Designing a small binder for toxin CcdB

The site on CcdB poses a problem of mixed chemistry. Its leucines, isoleucines and valines sit among charged side chains and exposed stretches of backbone, so a binder has to cover greasy surface without stranding the polar groups next to it. CcdB is a bacterial toxin that poisons DNA gyrase, and the binder here is a 63-residue helical miniprotein. Nothing below comes from measurement: the structures and the effects on binding are all predictions.

The target sequence: MSQFCAYKNPNPATRTQYPYLLDIQSGLLSELRTTIVIPLTPSKMAAQISLSRLNPTFILDGESFTAMTQDLAGVDRKQLGVQAYDLTSQRADITAAVDFVLSGI

The starting binder: MREKLERYYRDPATRRRFRAIAERLVRLARERGIDAFAPSAQSSESFEEFTFQLAALHFEQHS

Co-folded model of the target and the binder:
Amino acid sequence: MSQFCAYKNPNPATRTQYPYLLDIQSGLLSELRTTIVIPLTPSKMAAQISLSRLNPTFILDGESFTAMTQDLAGVDRKQLGVQAYDLTSQRADITAAVDFVLSGI
Amino acid sequence: MREKLERYYRDPATRRRFRAIAERLVRLARERGIDAFAPSAQSSESFEEFTFQLAALHFEQHS
């Protein structure tokens, strides 16, 4: 239902650096209260971190965001704001980045 | 498919693998000062759940 959707980050302490949280939770665990997210940061703020496979980029309303895949985290679903974008069409890049992290690097 | 995931995760080698990955992710987040989104280690239940979620992602991508 929500896998590969980006949600607004409502936390004022972190939302400037991470305006969106990308939900990657497996559909096999869709019933859990918690989910796994990848924080998205404006690409201007991530220009010095540029491993394209690990950190894919997405254009959201004309602005580029970088997925900080190495910073994925489990969060309570209540910590997600409104659903802002559906990035399912880009799941191959997201999945490749996740696999890179989970393959032991 | 959930049954196969649970069988996959019952394997001790699988649990060790994803526990090691989860521990590394928590350590790296702390080193980078990203406390707000560090993988949860506030309780053993939260950490176990995070480890299981990682294994499920891998299982989904490779099964």

Each candidate makes a few swaps in the parent, the best design up to that point, and is compared with it. Swaps always refer to binder residues, and target residues are labelled as such.

The first candidate is F50→Y + L54→F + E60→L, all in helix 3. F50 rests against target I36, L72 and A73, L54 meets target L102, and E60 hydrogen-bonds to target Q3 beside S26. Applied to this binder, the swaps yield a far looser predicted complex. The model cannot place the binder reliably, so there are no new contacts to read. A hydroxyl in a greasy patch, extra bulk and a lost hydrogen bond are all plausible causes.

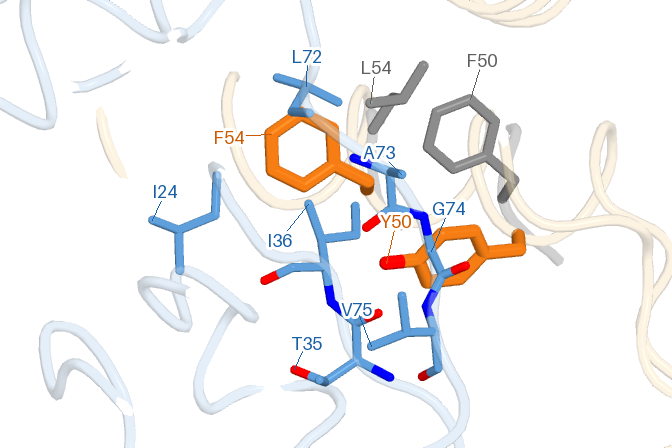
F50→Y and L54→F laid onto the parent's pose near target I24, I36, L72 and A73, with old side chains gray, new ones orange and target residues blue. In every panel, a dashed line is a polar contact in that particular model; the text goes by what most predictions agree on, which may be fewer bonds.

Next comes I34→L + H58→F. The loop residue I34 lies against target Y18 and D71, while H58 only grazes target D99 and L102. Incorporating the pair is not expected to alter affinity much. L34 keeps the same partners, and F58 settles against target L102 without evident benefit. The parent stays.

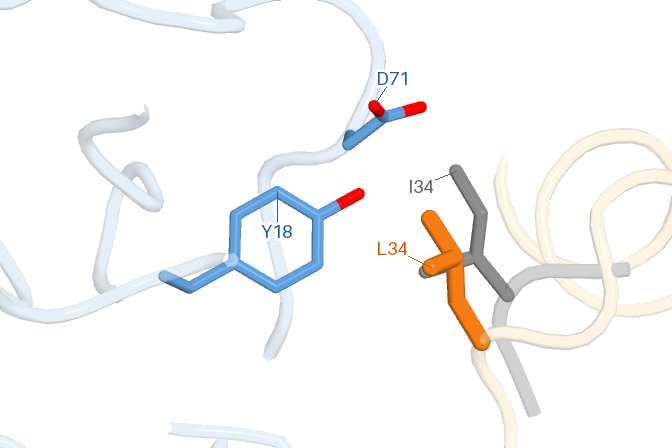
I34→L beside target Y18 and D71.

In A36→I + E49→R, the alanine just brushes target T14, and the glutamate, in helix 3, touches target L32 and hydrogen-bonds to target T34. It would seem that these swaps leave predicted affinity far lower. I36 makes only glancing contact, and R49 brings its positive charge close to target R33. Repulsion is a likely contributor, and across the interface the binder's R2, L5 and F59 lose their hold on target L28.

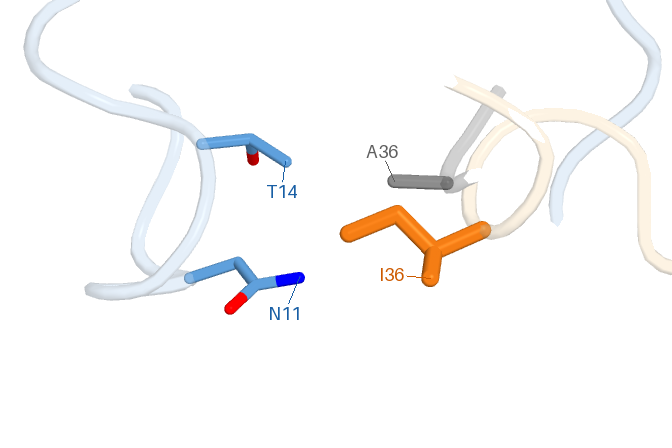
A36→I near target N11 and T14.

A38→S + Q61→I changes a loop residue that skims target A73 and a helix 3 residue that leans on target T95. In the model, this leaves the design a stronger binder. I61 spreads across target T95, V98 and D99, the binder's H58 closes on target L102, and S38 lightly touches target A73 and G74. A branched hydrocarbon probably suits this face of the target's helix better than an amide, though the serine may contribute. Both swaps go into the new parent.

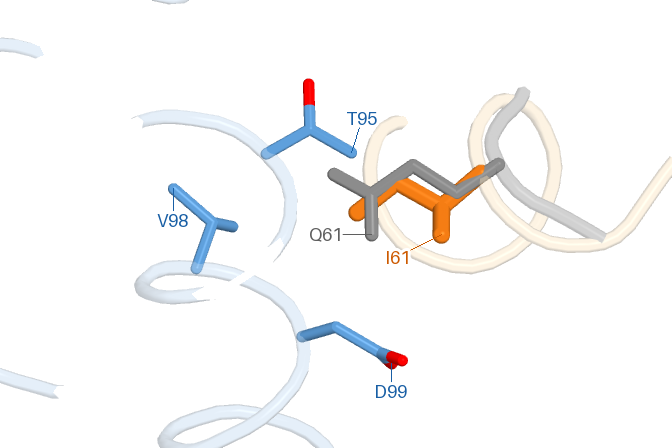
Q61→I with target T95, V98 and D99.

F50→M + A56→D replaces the ring that covers target I36, L72, A73 and G74, along with an alanine against target L29. The thing to know about this pair is that it weakens the predicted interaction. M50 hardly reaches the ring's old partners. D56 gains a hydrogen bond to target S26 but puts a charge beside target L29, and the binder's L5 and F59 slip off target L28. The new bond apparently cannot pay for the poorer hydrophobic fit.

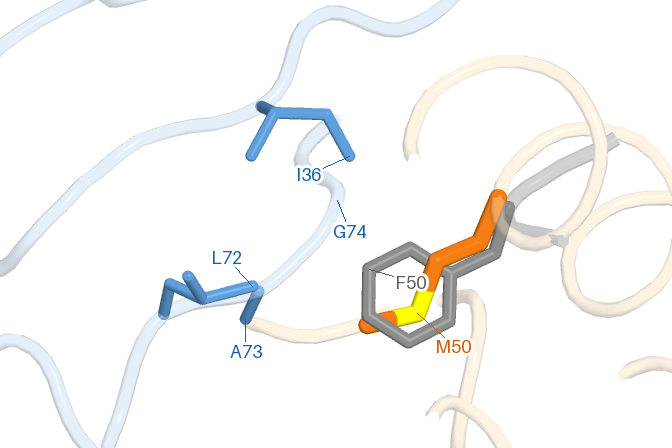
F50→M near target I36, L72, A73 and G74.

L5→F + I34→E alters a helix 1 contact with target L28 and the loop contact with target Y18 and D71. Carrying both, the binder forms a modelled interaction that roughly matches the parent's. F5 still meets target L28, while E34 gives up the isoleucine's contacts and sits near the like charge of target D71. The contacts do not explain why this costs so little. Neither swap is kept.

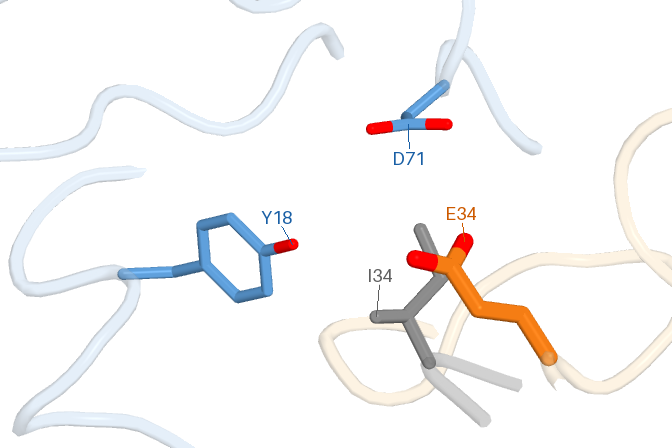
I34→E beside target Y18 and D71.

Now take A29→L + F37→L + Q53→G. A29, in helix 2, has no lasting contact, and F37 lies on target T14, Y18 and P39. Q53 hydrogen-bonds to target Q25 and T34 and touches target L29, L32 and I36. Together the swaps yield what is predicted to be a tighter binder, and it becomes the parent. L29 reaches target D71, L37 keeps target P39, and G53 makes almost no contact. Meanwhile the binder's E49 gains hydrogen bonds to the backbone of target R33 and T34, and its L54 meets target I36. Removing the glutamine may let helix 3 seat differently, but the credit belongs to the trio.

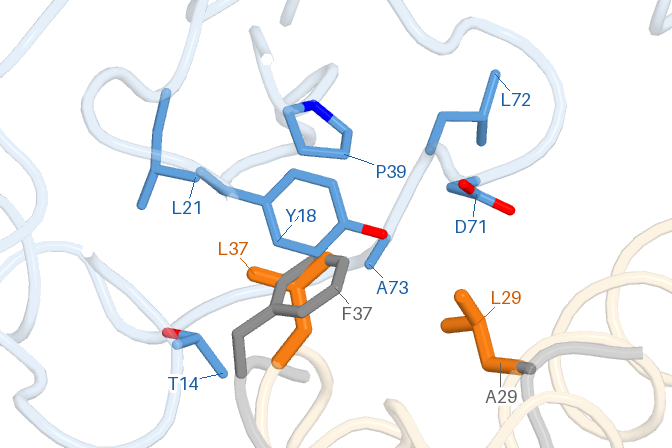
F37→L and A29→L among target T14, Y18, P39, D71 and A73.

I34→N + I61→L revisits the isoleucine on target Y18 and D71 and the one on target T95, V98 and D99. Incorporating them should, by the prediction, leave affinity about the same. N34 hydrogen-bonds to target Y18, and L61 keeps target T95 and D99 but loses V98. Position 34 looks tolerant of quite different chemistry, and the parent stands.

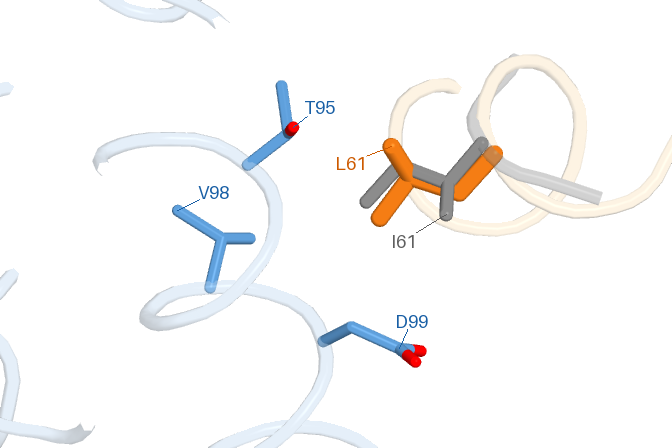
I61→L with target T95, V98 and D99.

In L28→H + S46→H, the leucine in helix 2 has no steady partner, and the serine in helix 3 only grazes target R33 and T34. It would seem that the two histidines leave computed affinity higher. H28 lies against target D71 and hydrogen-bonds both to it and to the backbone of target Q70, while H46 rests on target T34. A ring that can donate hydrogen bonds plausibly suits this acidic loop in a way leucine cannot. Both swaps are carried forward.

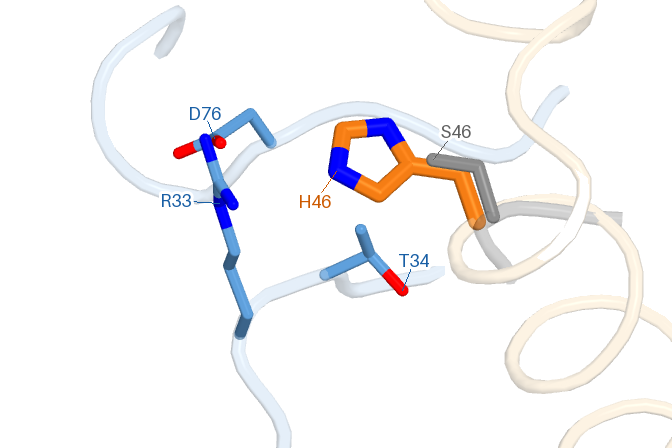
S46→H near target R33, T34 and D76.

M1→L + R32→E changes a residue touching target L28 and an arginine that forms a salt bridge with target D71. This leaves the design an about equally good binder in the model. L1 keeps the methionine's contact, and E32 has no consistent partner. The salt bridge appears dispensable, perhaps because the binder's H28 already serves target D71. The parent is unchanged.

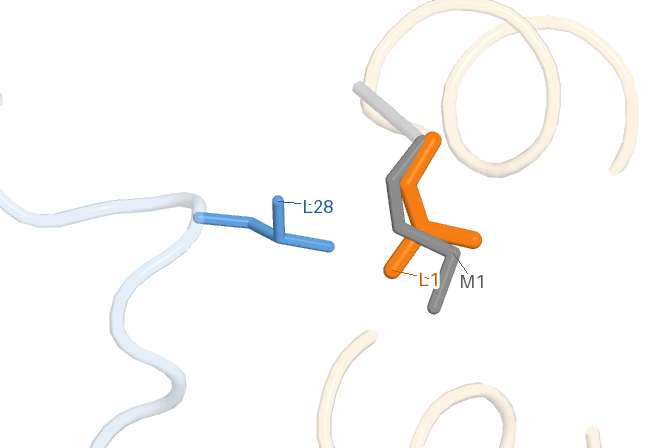
M1→L beside target L28.

R2→A + L37→N replaces an arginine that binds the backbone of target L28 and pairs with target E31, plus a leucine lying on target P39 and A73. The thing to know here is that the predicted interaction weakens. A2 merely brushes target L28, and N37 turns to hydrogen-bond with target N11 and T14. Either the lost polar anchor or the lost hydrophobic contact could be responsible.

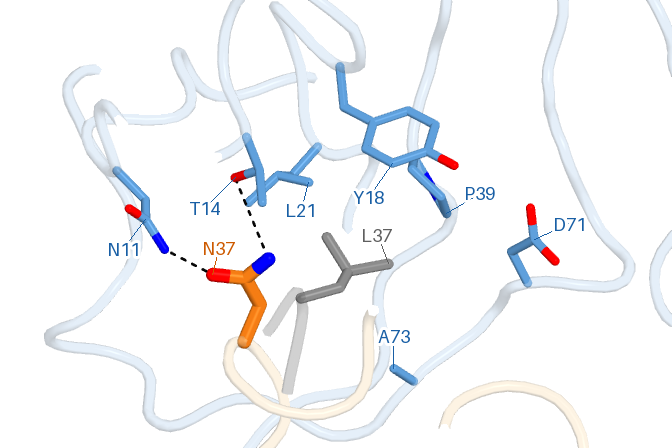
L37→N among target N11, T14, Y18, P39 and A73.

H46→Y + E49→R + A56→P falls entirely in helix 3. H46 touches target T34, E49 hydrogen-bonds to target T34 and the backbone there and at R33, and A56 meets target L29. Carrying these swaps, the binder forms a far weaker predicted interaction than the parent, and its position on the target becomes uncertain. Arginine cannot accept hydrogen bonds as glutamate does, and proline tends to break a helix, so there is more than one suspect.

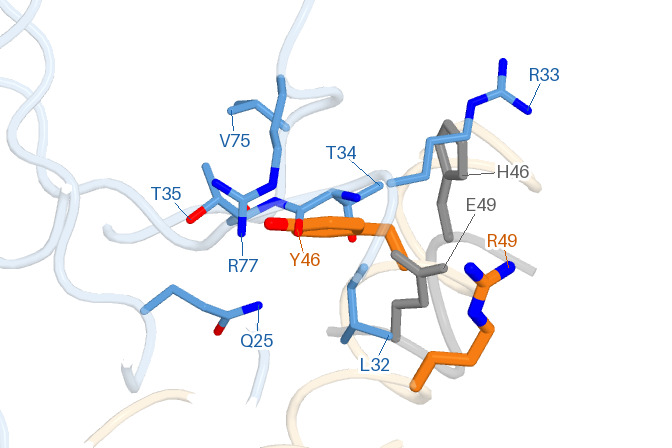
H46→Y and E49→R laid onto the parent's pose near target L32, R33, T34 and R77.

H28→R + L29→Q + L37→F alters the histidine bonded to target Q70 and D71, the leucine on target D71 and A73, and the leucine on target P39 and A73. Applied to the parent, they yield a looser binder in the prediction. Yet R28 keeps the backbone bond and forms a salt bridge with target D71, Q29 hydrogen-bonds to the backbone of target L72, and F37 covers target T14, Y18, L21 and P39. These contacts look favorable and do not account for the drop.

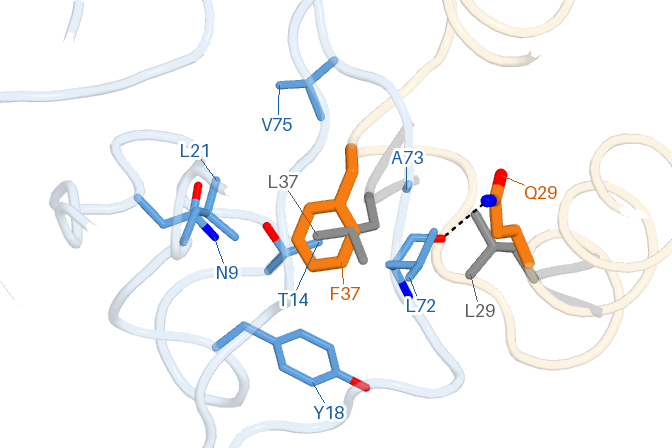
L37→F and L29→Q near target T14, Y18, L21, L72 and A73.

With L29→K + P39→K, lysines replace the leucine on target D71 and A73 and a loop proline touching target Q79. Incorporating them is expected to reduce affinity. K29 hydrogen-bonds to the backbone of target L72, K39 only skims target G74, and the binder's L25 loses target L72. As with glutamine, a polar side chain at 29 may cost more to strip of water than its bond returns, though the lost proline could also matter.

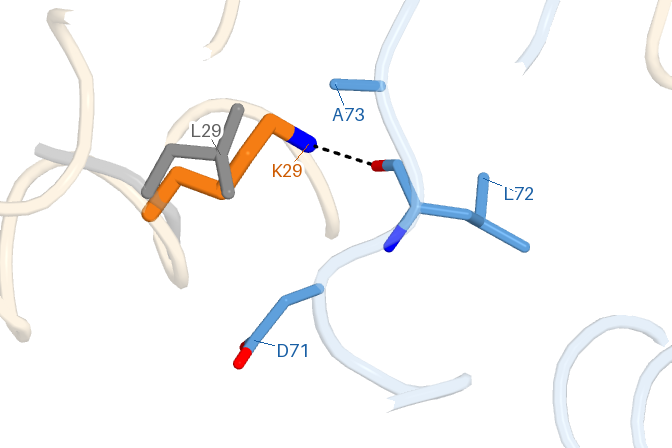
L29→K beside target D71, L72 and A73.

P39→A + H46→A trims the proline on target Q79 and the histidine on target T34. It would seem that predicted affinity stays about where it was. A39 touches target V75 and forms a backbone-to-backbone hydrogen bond with target G74, which proline, lacking an amide hydrogen, could not donate. A46 scarcely reaches target T34. Either the two effects cancel or neither ring matters much, and the parent is retained.

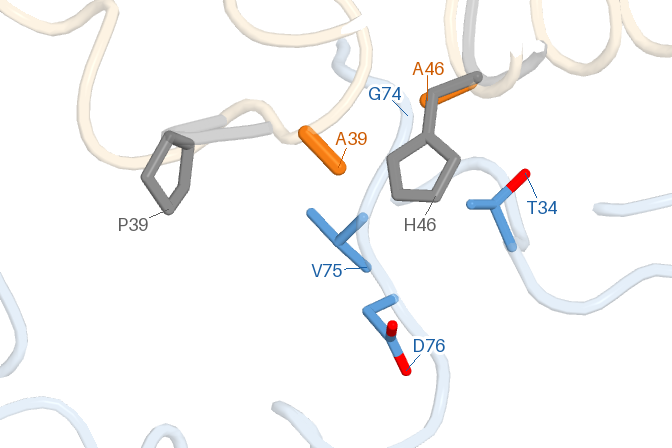
P39→A and H46→A near target T34, G74, V75 and D76, with the parent laid onto the new pose.

In I21→W + L37→N + H58→L, both I21 and H58 lightly touch target L102, and L37 sits on target P39 and A73. The swaps leave the design a much weaker binder in the model. The whole pose shifts: W21 and L58 reach target I105, N37 is left with a faint contact at target A73, and the binder's M1 and R2 let go of target L28. The tryptophan may be too bulky for the original seating, and the loss of leucine at 37 may add to the damage.

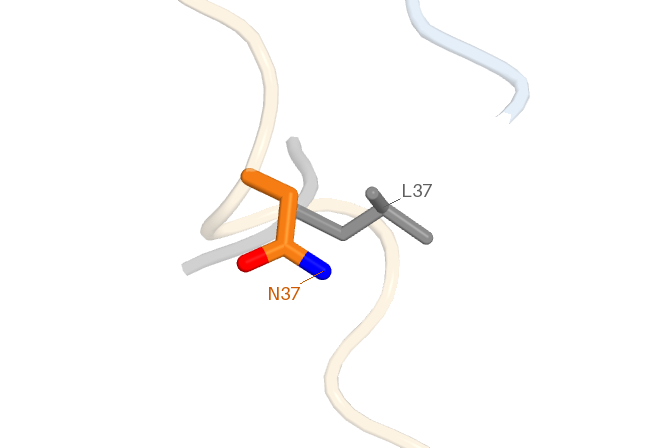
L37→N with the parent laid onto the new pose, where no target residue is close enough to draw.

L54→K + A56→R replaces the leucine against target I36 and L102 and the alanine against target L29. What matters about this pair is that it greatly weakens the predicted interaction, leaving no dependable bound structure. The likely reason is that both swaps push long, charged side chains into hydrophobic surface.

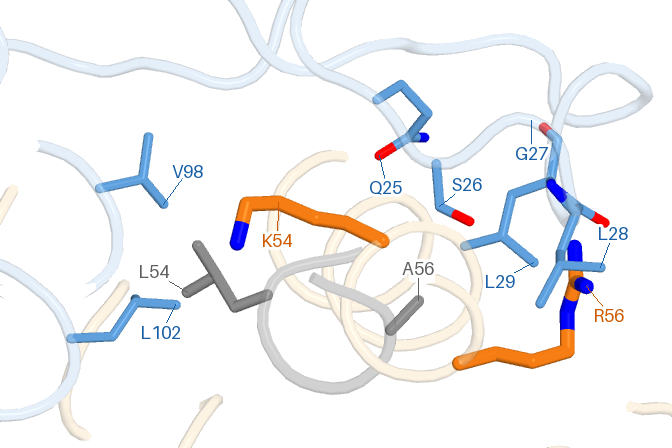
L54→K and A56→R laid onto the parent's pose near target S26, L28, L29, V98 and L102.

The best design overall is the parent that emerges from L28→H + S46→H. Relative to the start it carries L28→H + A29→L + F37→L + A38→S + S46→H + Q53→G + Q61→I. It is predicted to bind far better, and its interface is modelled with confidence.

Its sequence: MREKLERYYRDPATRRRFRAIAERLVRHLRERGIDALSPSAQSSEHFEEFTFGLAALHFEIHS

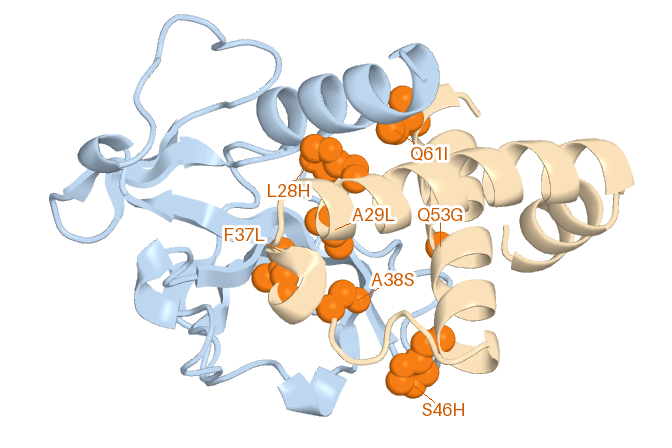
The whole final complex, with the target pale blue, the binder pale orange and the side chains that differ from the start as orange spheres.

So what does CcdB want? Because the swaps come in groups, each preference is an inference. The predictions favor a hydrophobic face on the binder's helix 3: phenylalanine at 50 over target I36 and L72 to G74, leucine at 54 against target I36 and L102, a small alanine at 56 by target L29, and isoleucine or leucine at 61 along target T95 to D99. Glycine is accommodated at 53, and leucine is favored at 29 and 37, on either side of target A73.

Around that core, the predictions favor polar groups with specific partners: the binder's E49 at target R33 and T34, its H28 at target Q70 and D71, its R2 at target L28 and E31, and its S38, which in the final model bonds to the backbone of target G74. Binder positions 1, 5, 32 and 34 look more forgiving. The predictions disfavor arginine at 49, charge at 54 or 56, proline within helix 3, replacing the phenylalanine at 50, and polar side chains at 29 or 37, even when they bring a new hydrogen bond.